# Editing a nanobody against a putative pterin-4-alpha-carbinolamine dehydratase

The starting design is a 113-residue nanobody that sits on a mostly helical face of its target, a putative pterin-4-alpha-carbinolamine dehydratase from Gammaproteobacteria. The structures and binding outcomes here are all predictions, with no measured affinities behind them.

Target sequence: MTDLADRKCKNCEKDAIALNQNEIKSFLNSVNAEWQLVENGKSIKRAFKFPVYSRTIAFVNAVAWIATEEAHHPEMTIGYNYCEVSYSTHSINALTENDFICAAKIDLLVN

Starting nanobody: DVQLQASGGGSVQAGGSLRLSCVASQNIFGNHPAGWYRQVPGSQRERVALILFDFINYAGSVEGRFTISRDNAKNSIYLQMNNLKPEDSAVYYCRAVRRGSYWGQGTQVTVSS

Predicted starting complex, target first:
Amino acid sequence: MTDLADRKCKNCEKDAIALNQNEIKSFLNSVNAEWQLVENGKSIKRAFKFPVYSRTIAFVNAVAWIATEEAHHPEMTIGYNYCEVSYSTHSINALTENDFICAAKIDLLVN
Amino acid sequence: DVQLQASGGGSVQAGGSLRLSCVASQNIFGNHPAGWYRQVPGSQRERVALILFDFINYAGSVEGRFTISRDNAKNSIYLQMNNLKPEDSAVYYCRAVRRGSYWGQGTQVTVSS
Repeated sequence: MTDLADRKCKNCEKDAIALNQNEIKSFLNSVNAEWQLVENGKSIKRAFKFPVYSRTIAFVNAVAWIATEEAHHPEMTIGYNYCEVSYSTHSINALTENDFICAAKIDLLVN
Repeated sequence: DVQLQASGGGSVQAGGSLRLSCVASQNIFGNHPAGWYRQVPGSQRERVALILFDFINYAGSVEGRFTISRDNAKNSIYLQMNNLKPEDSAVYYCRAVRRGSYWGQGTQVTVSS
């Protein structure tokens, strides 16, 4: 079975096409259920918790690596024992497949 | 392109230990997600452990009993399995992720009551 996490983010930011509501619902079913649709359907986010800061930062570095490899970057809010990761395609202020590909790759780290 | 070779499986009594090894044909484990998965016939592969840089995560059923480690000089990852239980019996696969997945051929682990 082909996993969403096995796909590559597309390098067409100027020509990005926003997902419609049905596509968003379908992609949400392909990622962990903790990813939530926010910003009136323009972003997804998931909060991750850890017992200590060093574990939190290790996760943050892993997410940063994924983002760098895919050339598609999240917003992250980092505390002592948590990291909230938010994805959106800022060039069009909407969700694209890339947002869900990166979410699926992050899911591999913890699920 | 990248080839992974898993080894170290075998048969042990419950409570015993095994150490699995996975060697890559090129340097991949130092900067790409890697881990161990297991599969019982008729089921999907399930994650056992994952490592990327300092980030390590385990399936809840093995946490405290299994330890993943990496030796970049040998292009290898390992899984130390302690206090083995019959429910740990499965074929174990190593995985590395770089734009897609590379899988090792499985190594059988069998734990007797």

Numbering is sequential along each chain and follows no antibody scheme. CDR1 lies against target Trp65. CDR2 covers a largely nonpolar surface including target Ala58, Phe59, Ala62, Trp65, Leu108 and Leu109, while framework Arg47 reaches the target's C-terminus. CDR3 meets the charged target residues Asp6, Lys8 and Glu70.

Each step is compared with the baseline, meaning the best design up to that point.

## CDR3 and the charged patch

Step 1 puts tryptophan in place of Arg99, which is predicted to strengthen the association with the target. The arginine lies against target Lys8, forms a salt bridge with target Glu70 and hydrogen-bonds to the backbone of target Glu69. Tryptophan gives up the salt bridge and backbone bond, but rests against both Lys8 and Glu70 and hydrogen-bonds to the latter. Its broad ring probably suits the carbon stems of these charged side chains, though contacts also shift in all three CDRs. Trp99 joins the baseline.

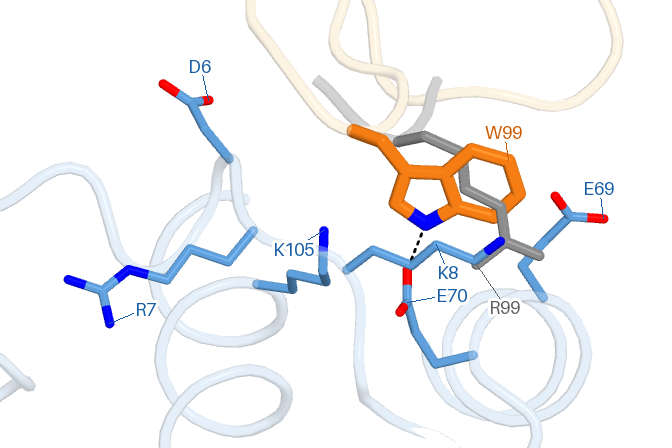
Tryptophan in place of Arg99 near target Lys8, Glu69 and Glu70, with the old side chain gray, the new one orange and target residues blue. Here and below, any dashes link polar atoms that lie close in one sampled model; the description keeps to bonds found in a majority of the models.

In step 2, grafting asparagine in place of Trp99 loosens the modelled grip. Asparagine only grazes target Asp6 and Lys8, and the contact with target Glu70 is gone. It can donate hydrogen bonds, but seems too short to span this patch.

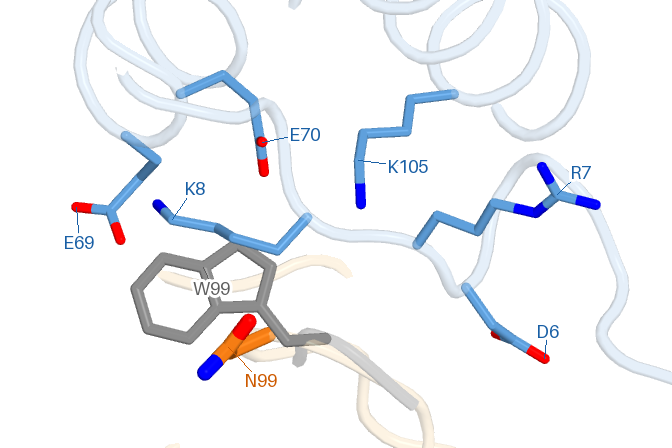
Asparagine in place of Trp99, with target Asp6, Lys8 and Glu70.

All told, the step 3 variant, with lysine in place of Arg98, is predicted to bind about as well as the baseline. Neither side chain keeps in touch with the target, and the positive charge is conserved. Arg98 stays.

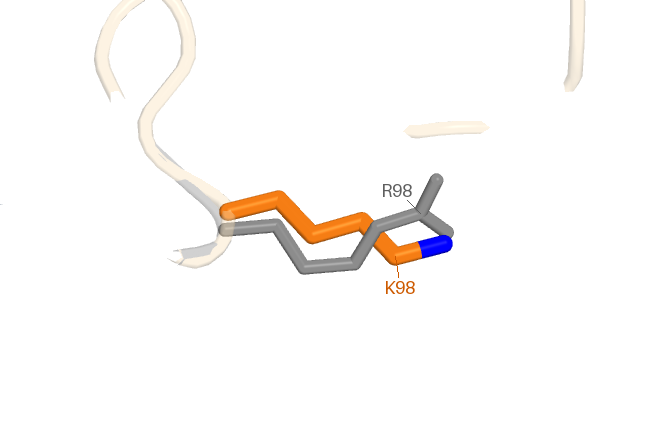
Lysine in place of Arg98, with no target residue close enough to draw.

With alanine in place of Ser101 in step 4, the complex is expected to form far less readily. The serine hydrogen-bonds to target Asp6, and alanine lacks its hydroxyl. The variant cannot be placed reliably on the target, so its contacts are unknown, but the missing bond is a plausible cause.

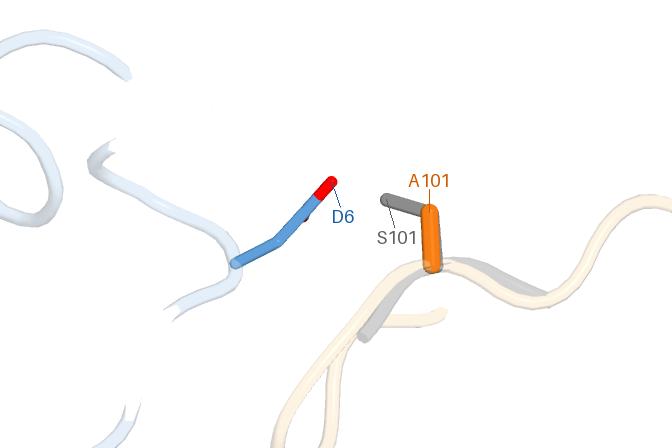
Alanine in place of Ser101 beside target Asp6, with the variant laid onto the earlier design's pose.

For step 5, consider glycine in place of Trp99, which tends to worsen predicted binding. The ring's contacts with target Lys8 and Glu70 vanish, leaving only a faint touch on target Asp6, and CDR1 and CDR2 trade some contacts too. As with asparagine, the likely problem is lost coverage, so Trp99 stays.

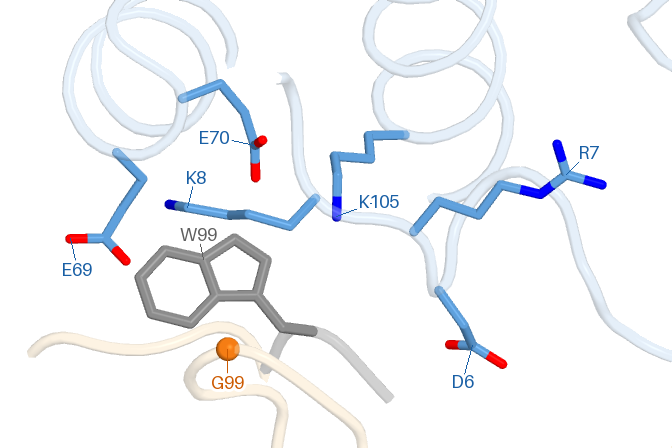
Glycine in place of Trp99, with target Asp6, Lys8 and Glu70.

## CDR2, CDR1 and the helical face

Step 6 combines isoleucine in place of Leu52 with leucine in place of Asn57, and the computed association is weaker than the baseline's. Leu52 nestles against target Ala62, Ile66 and Leu109, while Asn57 at this stage only brushes target Leu109 and Val110. Isoleucine branches closer to the backbone, and leucine removes a polar amide. The variant's placement is uncertain, and either edit could be responsible.

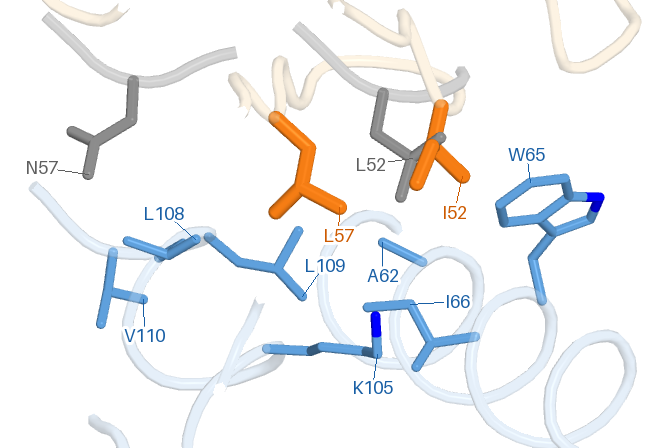
Isoleucine in place of Leu52 and leucine in place of Asn57, with target Ala62, Ile66, Leu109 and Val110.

In step 7, leucine in place of Phe55 greatly loosens the predicted grip. The phenyl ring sits among target Ala58, Phe59, Ala62 and Leu109, whereas the leucine variant finds no dependable binding position. Leucine is also hydrophobic, so the drop suggests that size or flatness matters here.

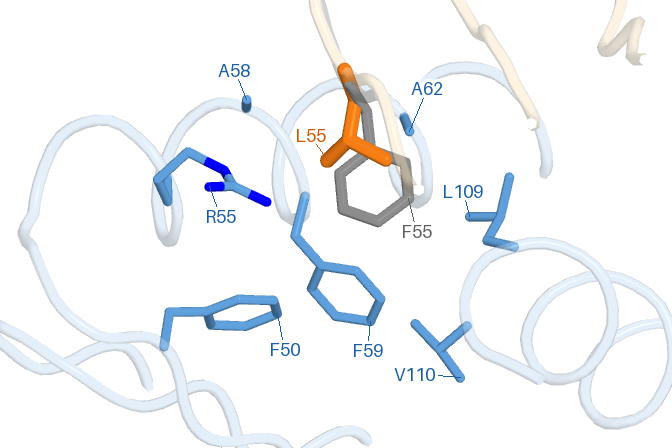
Leucine in place of Phe55, laid onto the earlier design's pose, near target Ala58, Phe59, Ala62 and Leu109.

The step 8 variant, with glycine in place of Asn31, binds much like the baseline in the prediction. Residue 31 stops leaning on target Trp65, and binder Phe55 loses touch with target Ala62. The hydrogen bond to Trp65 survives because it comes from the binder's backbone, which may explain the tolerance. Asn31 is kept.

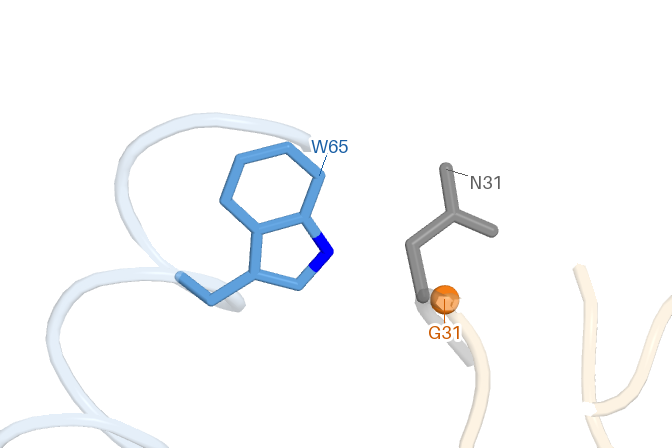
Glycine in place of Asn31 beside target Trp65.

With valine in place of Leu50 and alanine in place of Asp54 in step 9, the complex is predicted to form far more readily. Leu50 touches target Leu108 and Leu109, while valine keeps only Leu109. Residue 54 skims target Ala58 both before and after. These contacts don't explain the gain. A smaller residue 50 might let the loop settle, or shedding a charge beside a nonpolar surface might help, but the effects can't be separated. Both edits enter the baseline.

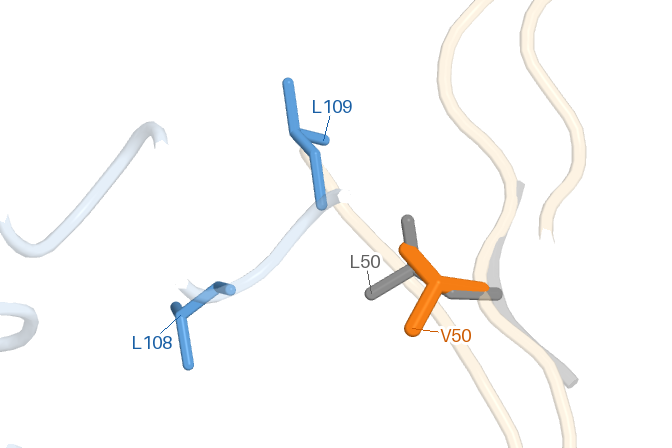
Valine in place of Leu50, with target Leu108 and Leu109.

For step 10, consider glutamate in place of Asn31 plus threonine in place of Ser101, a pair that tends to worsen modelled binding. Both positions keep their contacts, with target Trp65 and Asp6 respectively, and binder Asn57 gains a hydrogen bond to the backbone of target Leu109. However, the glutamate brings negative charge close to target Glu69. Repulsion is a reasonable suspect, though threonine's extra methyl could also contribute.

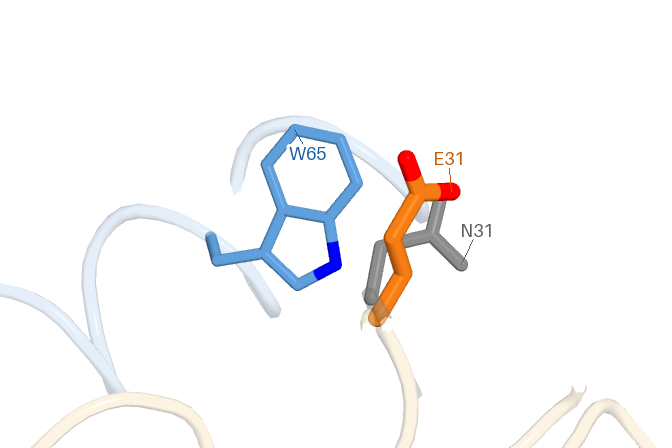
Glutamate in place of Asn31 beside target Trp65.

Step 11 puts leucine in place of Phe53, which greatly strengthens the predicted association. Both side chains rest against target Trp65, and binder Asn57 picks up a hydrogen bond to the backbone of target Leu109. Perhaps the smaller residue lets CDR2 seat better. That bond also appears in step 10, so it is unlikely to be the whole explanation. Leu53 is carried forward.

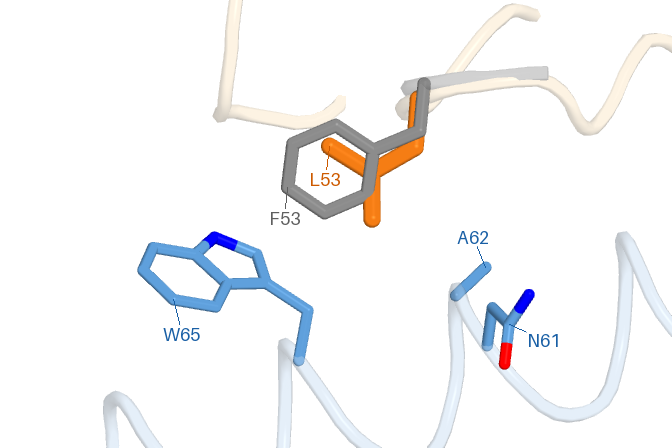
Leucine in place of Phe53, with target Asn61, Ala62 and Trp65.

## Around target Leu109 and the neighbouring helix

In step 12, grafting leucine in place of Asn57 sharply loosens the computed grip. The hydrogen bond to the backbone of target Leu109 gives way to a nonpolar contact with target Val110. Backbone groups at the end of a helix often need polar partners, and a leucine side chain cannot supply one.

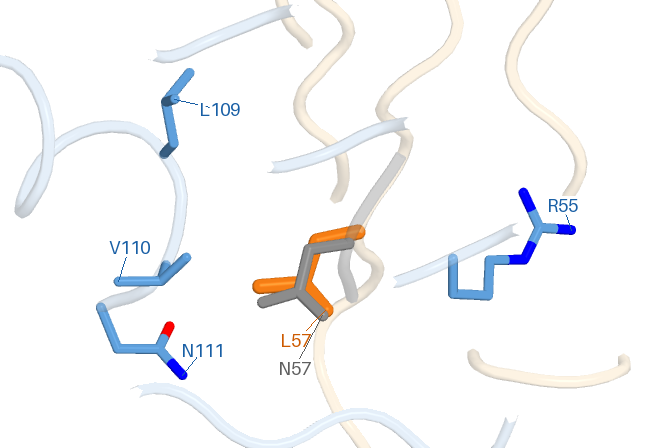
Leucine in place of Asn57, with target Leu109, Val110 and Asn111.

The step 13 variant, with histidine in place of Asn31 and phenylalanine in place of Leu52, is expected to bind far more weakly. Histidine preserves the contacts with target Trp65. Phenylalanine keeps target Ala62, Ile66 and Leu109 and adds Trp65, but binder Asn57 loses its bond to the Leu109 backbone. The larger ring at 52 may push CDR2 out of position, although neither edit is tested alone.

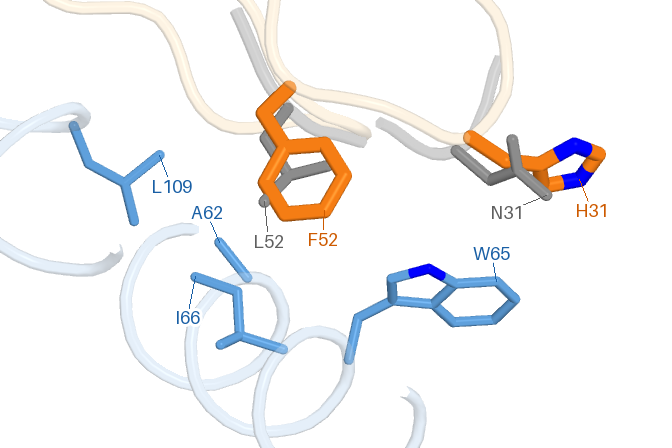
Phenylalanine in place of Leu52 and histidine in place of Asn31, with target Ala62, Trp65, Ile66 and Leu109.

With isoleucine in place of Phe55 in step 14, the modelled complex forms far less readily. In this baseline the ring reaches target Phe50, Ala58, Phe59, Leu109 and Val110. Isoleucine touches Ala58, Phe59 and Ala62 but misses the rest. Binder Asn57 also shifts from the Leu109 backbone to target Val110 and Asn111. A branched chain seems unable to bridge the two helices as the ring does.

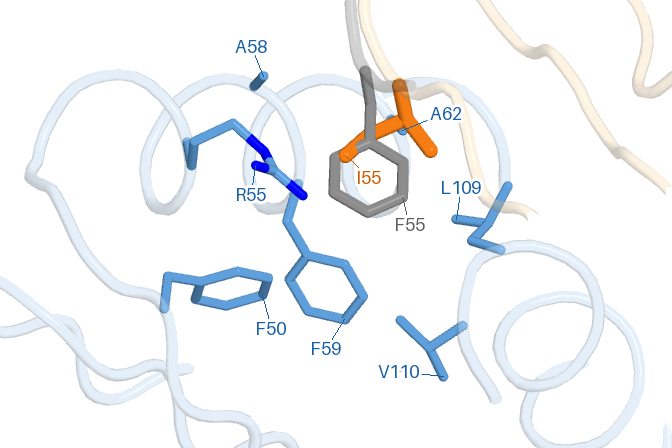
Isoleucine in place of Phe55, with target Phe50, Ala58, Phe59, Ala62, Leu109 and Val110.

For step 15, consider histidine in place of Phe55, which tends to leave predicted binding about where it is. Histidine loses target Phe50 and Val110, but lies against Ala58, Phe59, Ala62 and Leu109 and hydrogen-bonds to the Leu109 backbone. Binder Asn57 moves its bond to target Asn111, binder Tyr58 adds a backbone bond there, and binder Arg47 meets target Leu108. Set beside leucine and isoleucine, this suggests that a flat ring counts for more than hydrophobicity. Phe55 stays.

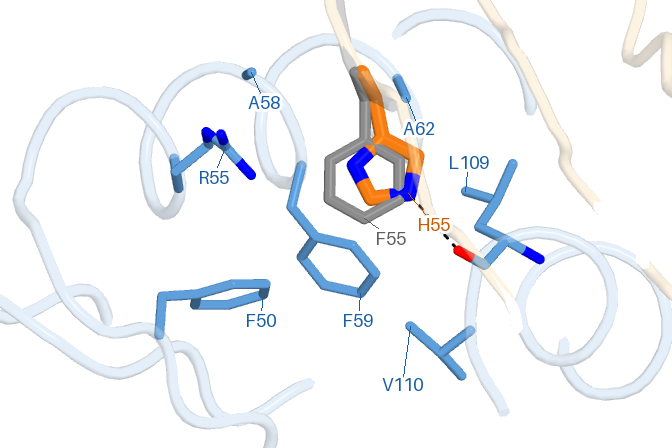
Histidine in place of Phe55, with target Ala58, Phe59, Ala62 and Leu109.

Step 16 puts glycine in place of both Phe55 and Asn57, which greatly weakens the computed association. It removes the ring and the amide that bonds to target Leu109, and probably makes the loop floppier. No trustworthy bound arrangement emerges, and the loss can't be divided between the edits.

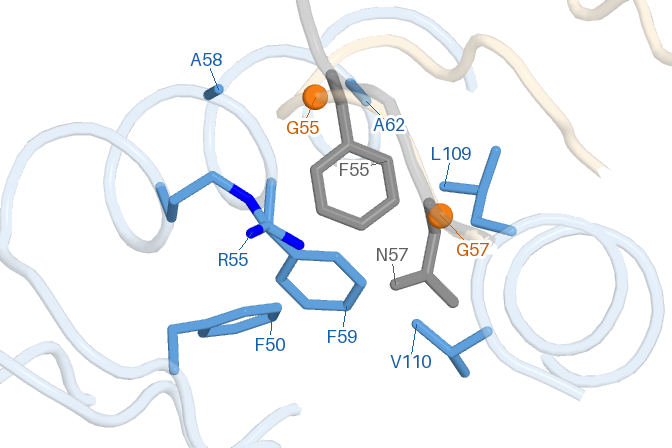
Glycines in place of Phe55 and Asn57, laid onto the earlier design's pose, near target Phe59, Leu109 and Val110.

## The CDR3 and CDR1 contacts

In step 17, serine in place of Trp99 loosens the predicted grip. Serine makes only glancing contact with target Asp6 and Lys8 and no longer reaches target Glu70. Like asparagine and glycine, it appears too small to cover the patch.

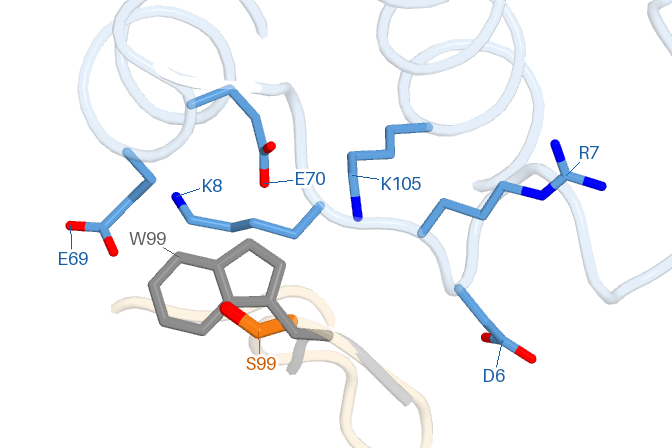
Serine in place of Trp99, with target Asp6, Lys8 and Glu70.

The step 18 variant, with tyrosine in place of Asn31, is modelled to bind about the same as the baseline. Tyrosine keeps the backbone hydrogen bond and the contact with target Trp65, but its ring finds no new partner. Together with the glycine result, this suggests that side-chain size matters little here. Asn31 stays.

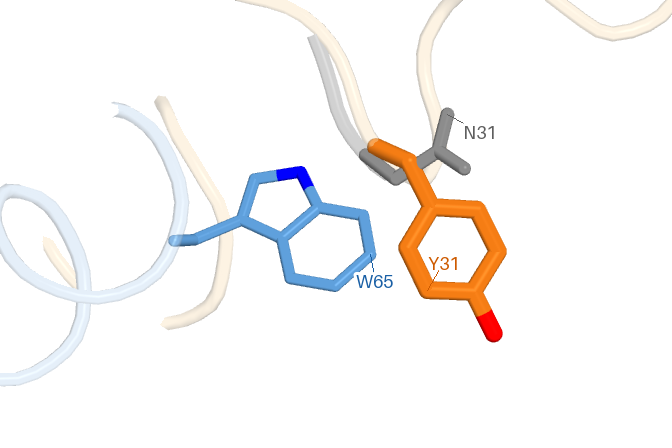
Tyrosine in place of Asn31 beside target Trp65.

## What this target wants from a binder

The best design overall comes from step 11 and carries Val50, Leu53, Ala54 and Trp99. It is predicted to bind far better than the starting nanobody, with a confidently modelled interface.

Final nanobody: DVQLQASGGGSVQAGGSLRLSCVASQNIFGNHPAGWYRQVPGSQRERVAVILLAFINYAGSVEGRFTISRDNAKNSIYLQMNNLKPEDSAVYYCRAVRWGSYWGQGTQVTVSS

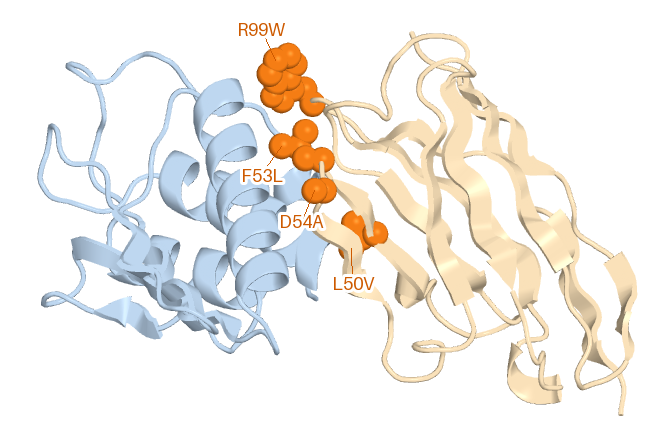
The whole final complex, with the target pale blue, the binder pale orange and side chains that differ from the start as orange spheres.

On the helical face, the predictions favor a flat aromatic ring at binder position 55, either phenylalanine or histidine, reaching from target Ala58 and Phe59 to Leu109. Beside it they favor asparagine at 57, able to hydrogen-bond near the target's C-terminus, and leucine over phenylalanine at 53 against target Trp65. Val50 and Ala54 are supported only as a pair. Leu52 is the cautious choice, since both replacements fare worse but each comes with another edit.

At the charged patch, the predictions favor tryptophan at binder position 99 across target Lys8 and Glu70, and serine at 101 bonding to target Asp6. The final model also holds Asp6 through a salt bridge from binder Arg95 and backbone bonds from binder Gly100 and Ser101. Binder position 31 seems to work mainly through its backbone, and position 98 accepts lysine.

The predictions argue against branched aliphatic residues at binder position 55, leucine at 57, small residues at 99 and alanine at 101. More tentatively, they discourage extra bulk at 52 and a negative charge at 31, close to target Glu69.